# Mutating an antibody Fv against protein adenylyltransferase

The target is protein adenylyltransferase: MATTYNVSYLRTKFSDKIKRILKKHESELREKCGIKEIGVFGSYMRGKEKKGSDIDILVEFYPDAGMDLITFVELEKYLSDLLGVKVDLVMKSALKPQIGKHILKGAVYI

The starting Fv, numbered sequentially along each chain: VH: QVQLVQSGAEVKKPGASVKVSCKAFGYTFTDSNIHWVRQAPGQGLEWVGWILPEIGYARYAQKFQGRVTMTRDTSISTAYMELSRLRSDDTAVYYCARDPSLSSTYIDSWGQGTMVTVSS VL: DIQMTQSPSSVSASVGDRVTIACQASQYVRKTLNWYQQRPGKAPQLLIYKASSLYSGVPSRFSGSGSGTDFTLTINSLQPEDFATYYCQQSYLFTATFGGGTKLEIK

All structures and binding outcomes here are computed predictions, not measurements.

## Design 1: heavy L102→P

Heavy L102, in CDR-H3, rests against target K24 and H25. According to the prediction, L102→P makes the binder no better or worse at holding the target, so the starting Fv remains the reference, the best design so far.

Proline keeps those contacts, suggesting that leucine's length is dispensable. Heavy S104 and T105 also engage target K32, while light R30 loses its packing against target D64.

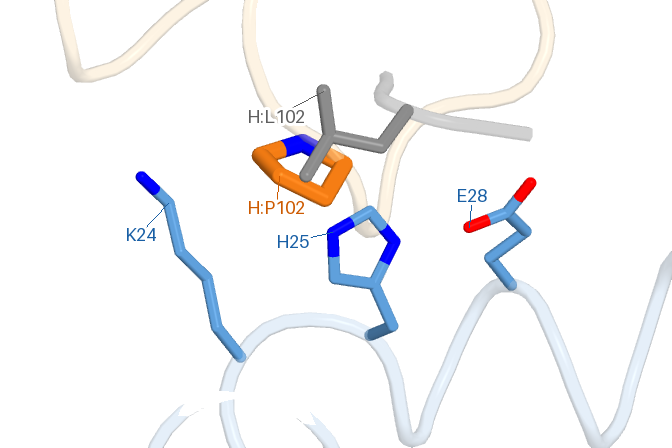
Heavy L102→P, old side chain gray and new orange, with target K24, H25 and E28 in blue. Dashes in these pictures mark polar contacts in a single prediction; some don't hold up in repeat predictions, and the text doesn't count them.

## Design 2: light L93→A

Light L93, in CDR-L3, contacts target C33 and T71 and hydrogen-bonds to target K32, backbone to backbone. Following L93→A, the target is expected to be bound less well than by the reference.

No reliable complex emerges. Alanine is probably too short to replace leucine's hydrophobic packing.

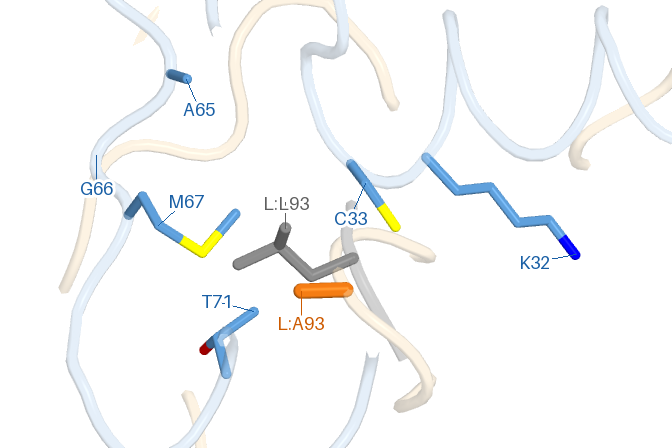
Light L93→A with target K32, C33 and T71.

## Design 3: heavy D31→E + light Y92→M

Heavy D31, in CDR-H1, grazes target K24. Light Y92, in CDR-L3, lies against target A65 and hydrogen-bonds to its backbone. As modelled, the pair appears to compromise binding.

The binder's placement is uncertain. Losing tyrosine's ring and hydroxyl could matter, but the mutations' effects cannot be separated.

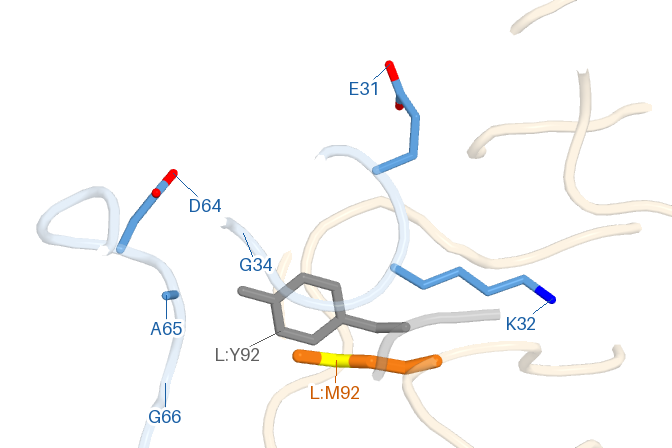
Light Y92→M with target K32, G34 and A65.

## Design 4: heavy L102→P + light F94→L

Heavy L102 touches target K24 and H25, while light F94, in CDR-L3, meets the target's helices at C33, E74, L75 and Y78. In the prediction, this variant looks like a far better binder than the reference, and it becomes the new reference.

Light L94 contacts target E74 and Y78. Heavy P102 touches target H25 and makes a backbone hydrogen bond to target K32. Heavy W50 now reaches target Y78, and heavy Y57 gains target E74 and K77, although heavy R59 loses its salt bridge and heavy L52 and E54 lose contacts with target H25.

Since proline alone is neutral, the gain points to F94→L, possibly in cooperation with it. The smaller hydrophobic side chain may let CDR-H2 settle against the helix bearing target Y78.

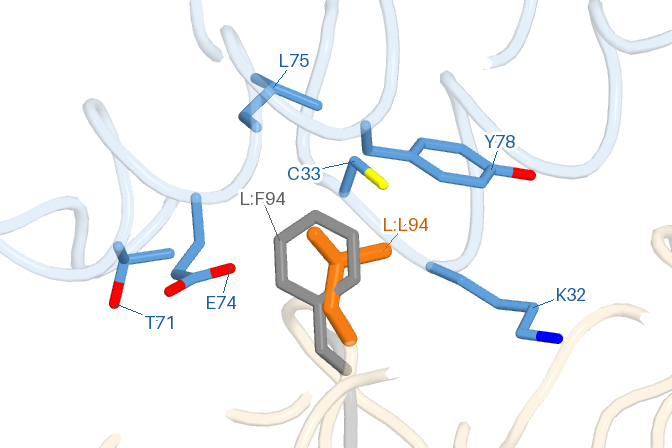
Light F94→L with target C33, E74, L75 and Y78.

## Design 5: heavy Y57→W

Heavy Y57, in CDR-H2, hydrogen-bonds to target E74 and lies along target K77, Y78 and D81. Benchmarked against the reference, Y57→W ranks far lower for predicted binding.

No dependable pose is found. Tryptophan is bulkier and lacks the hydroxyl, so it may fit this helical surface poorly.

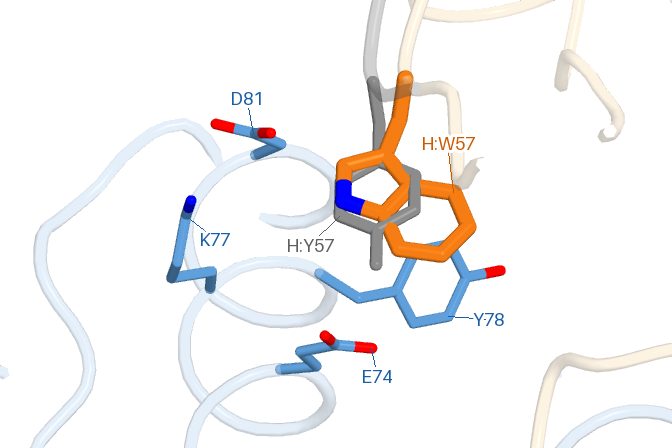
Heavy Y57→W with target E74, K77, Y78 and D81.

## Design 6: heavy Y57→L + light L93→I

Heavy Y57 spans target E74, K77, Y78 and D81, and light L93 engages target K32, C33 and T71. According to the prediction, these mutations make the binder far worse at holding the target.

Light I93 preserves leucine's contacts, whereas heavy L57 keeps only target Y78 and D81. Heavy P102 and light T32 also lose interactions with target K32. This casts suspicion on Y57→L, though isoleucine's different branching may contribute.

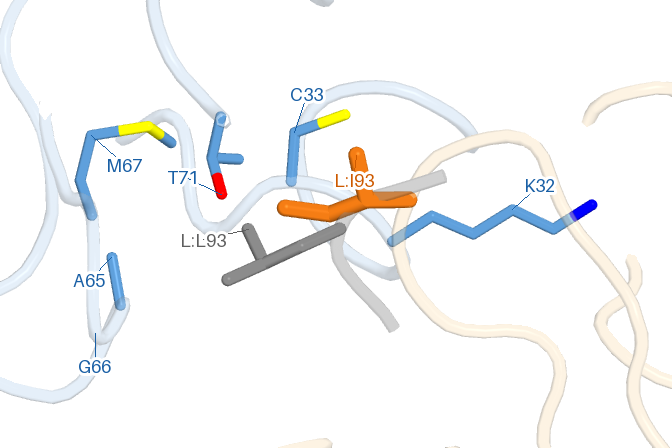
Light L93→I with target K32, C33 and T71.

## Design 7: light Q27→A

Light Q27, in CDR-L1, hydrogen-bonds to the backbone of G66 in a target loop. Following Q27→A, the target is predicted to be bound less well than by the reference.

Alanine makes no lasting contact, and light T32 slips off target K32. Glutamine's long, polar side chain probably helps tether the loop.

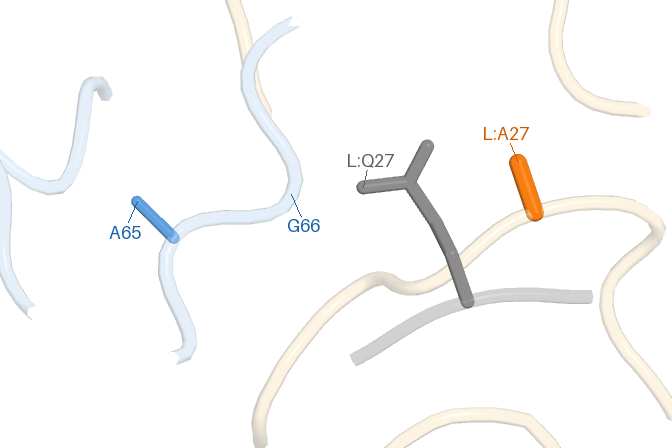
Light Q27→A with target A65 and G66.

## Design 8: heavy I55→T + light L94→K

Heavy I55, in CDR-H2, sits against target D81 and L82, and light L94 against target E74 and Y78. As computed, the pair appears to compromise binding severely.

The complex is too uncertain to read contacts from. Both mutations put polar groups where hydrophobic side chains meet the helix, and either could be responsible.

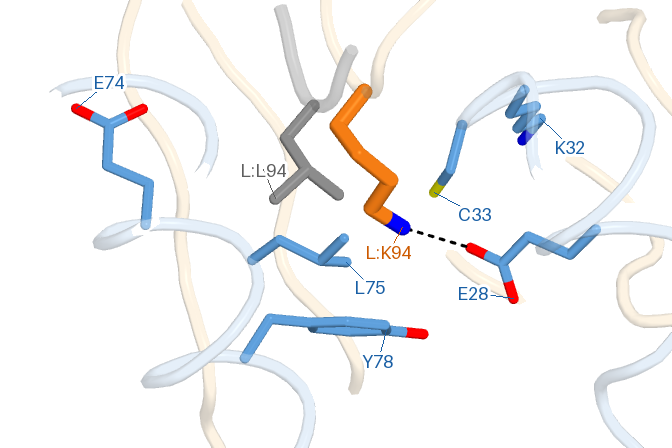
Light L94→K with target E74, L75 and Y78.

## Design 9: heavy Y57→K

Lysine replaces the heavy-chain tyrosine that bonds to target E74 and covers target K77, Y78 and D81. The modelled variant looks like a worse binder than the reference.

Heavy K57 touches only target D81. Heavy R59 regains a salt bridge with target E74, but heavy P102 and light Q27 lose their hydrogen bonds to the target. A flexible positive side chain apparently cannot replace tyrosine's ring and hydroxyl, even among acidic residues.

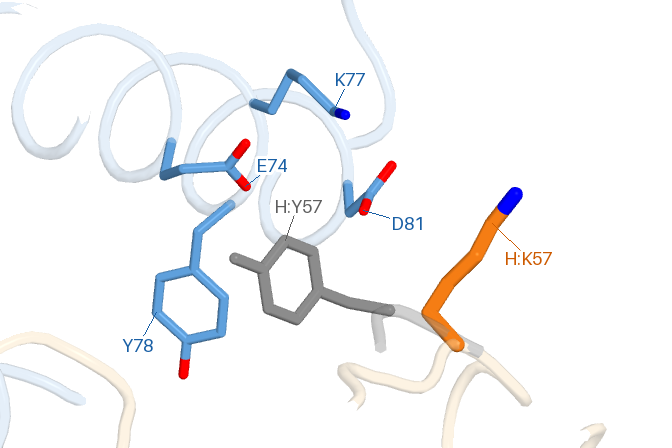
Heavy Y57→K with target E74, K77, Y78 and D81.

## Design 10: light L93→G

Glycine removes the light L93 side chain that contacts target C33 and T71. Compared with the reference, the variant ranks far lower for predicted binding.

Its pose is unresolved. As with alanine, lost packing is a likely cause, and glycine may also loosen the backbone that bonds to target K32.

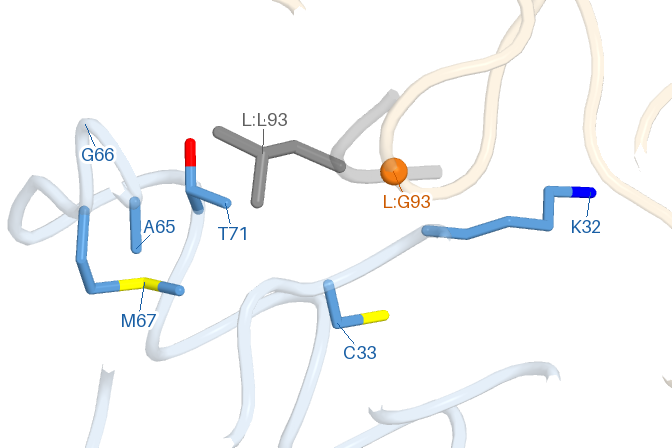
Light L93→G with target K32, C33 and T71.

## Design 11: heavy N33→D

Heavy N33, in CDR-H1, has no persistent contact with the target. According to the prediction, N33→D makes the binder worse at holding it.

Aspartate forms a salt bridge with target K32 but sits near the negatively charged target E28, and heavy P102 loses its bond to that lysine. Repulsion and the lost bond plausibly outweigh the new attraction.

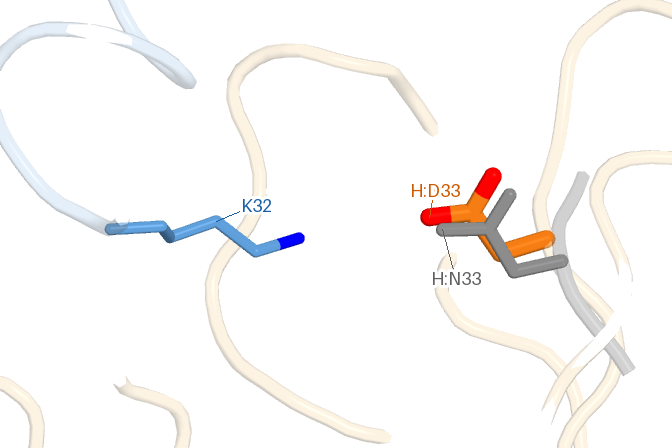
Heavy N33→D with target K32.

## Design 12: light Y28→S

Light Y28, in CDR-L1, leans on D64 in the target loop. Following Y28→S, the target is expected to be bound better than by the reference, and the mutation is carried forward.

Serine only brushes target D64, and no new contact explains the gain. A small polar residue may simply suit this acidic neighbor better than a bulky ring.

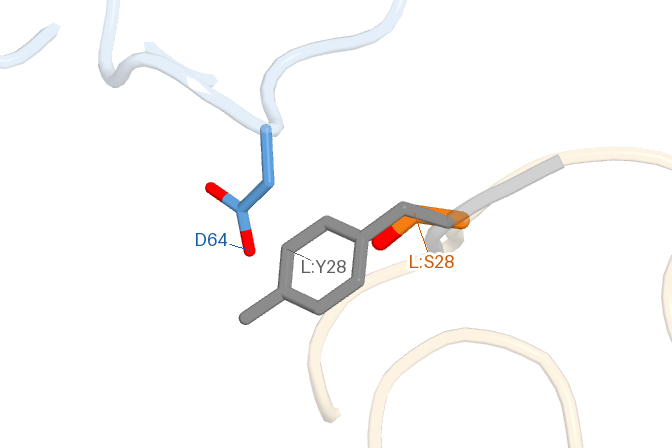
Light Y28→S with target D64.

## Design 13: light L93→K

Light L93 holds its backbone bond to target K32 and nestles against target C33 and T71. In the prediction, L93→K appears to compromise binding.

Lysine keeps the backbone bond, adds a salt bridge with target D68 and bonds to the backbone of target G66. However, it leaves target C33, light Q27 loses its own bond to target G66, and heavy Y57 loses target E74 and K77. The new polar contacts seem to come at the expense of the wider fit.

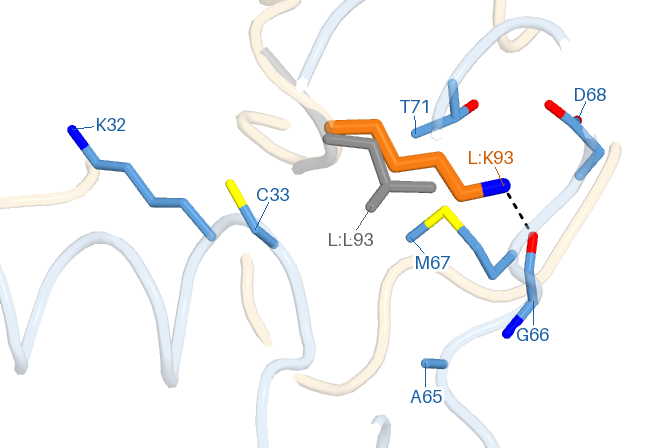
Light L93→K with target C33, G66, D68 and T71.

## Design 14: heavy I55→R

Heavy I55 contacts target D81 and L82. As modelled, I55→R looks like neither a better nor a worse binder than the reference, so isoleucine stays.

Arginine hydrogen-bonds to the backbone of target D81 and trades target L82 for G84. Hydrogen bonds rearrange elsewhere, and heavy E54 loses its salt bridge with target K24. Gains and losses presumably cancel.

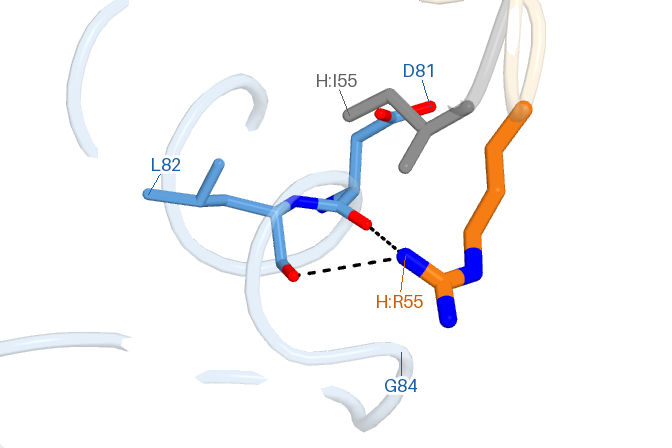
Heavy I55→R with target D81, L82 and G84.

## Design 15: heavy L52→Y

Heavy L52, in CDR-H2, only skims target Y78 and L82. Benchmarked against the reference, L52→Y ranks higher for predicted binding and is kept.

Tyrosine reaches both target H25 and Y78, and heavy I55 now meets target Y78 too. The larger ring probably fills space between the target's helices, outweighing the loss of the salt bridge from heavy E54 to target K24.

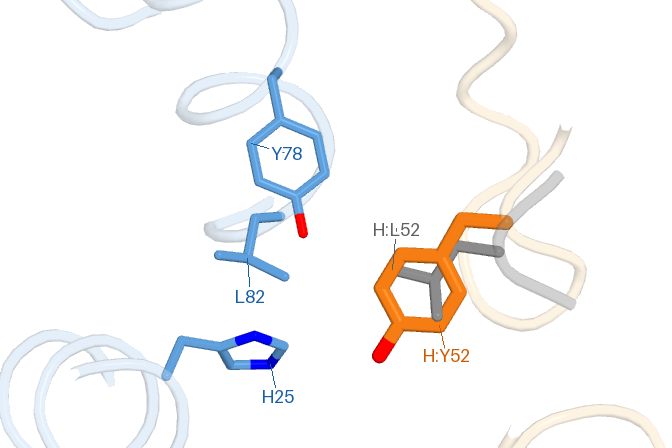
Heavy L52→Y with target H25, Y78 and L82.

## The final design: heavy L52→Y + heavy L102→P + light Y28→S + light F94→L

Design 15 is the best overall, with a confidently modelled interface and far better predicted binding than the starting Fv.

Its sequence: VH: QVQLVQSGAEVKKPGASVKVSCKAFGYTFTDSNIHWVRQAPGQGLEWVGWIYPEIGYARYAQKFQGRVTMTRDTSISTAYMELSRLRSDDTAVYYCARDPSPSSTYIDSWGQGTMVTVSS VL: DIQMTQSPSSVSASVGDRVTIACQASQSVRKTLNWYQQRPGKAPQLLIYKASSLYSGVPSRFSGSGSGTDFTLTINSLQPEDFATYYCQQSYLLTATFGGGTKLEIK

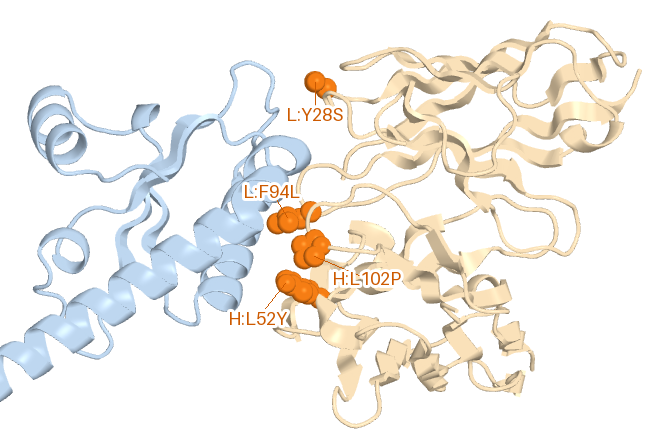
The final complex, target pale blue and binder pale orange, with side chains that differ from the start as orange spheres.

## What this target wants from a binder

The predictions favor aromatic and hydrophobic packing around target Y78, supplied by heavy W50, Y52, I55 and Y57 and light L94. Size matters by position: tyrosine is preferred at heavy 52 and 57, but leucine over phenylalanine at light 94, at least alongside heavy P102. Heavy 55 also tolerates arginine.

Target K32 is another focus, held by a salt bridge from heavy D99 and backbone hydrogen bonds from heavy P102, heavy S104 and light L93. Leucine is the favored side chain at light 93. Along the target's D64–G66 loop, the predictions favor hydrogen-bonding glutamine at light 27 and small serine at light 28, with light R30 and Y92 retained.

They disfavor shrinking or charging light 93, replacing heavy Y57, and placing an acid at heavy 33, near target E28. An added salt bridge does not by itself improve predicted binding when the surrounding contacts suffer.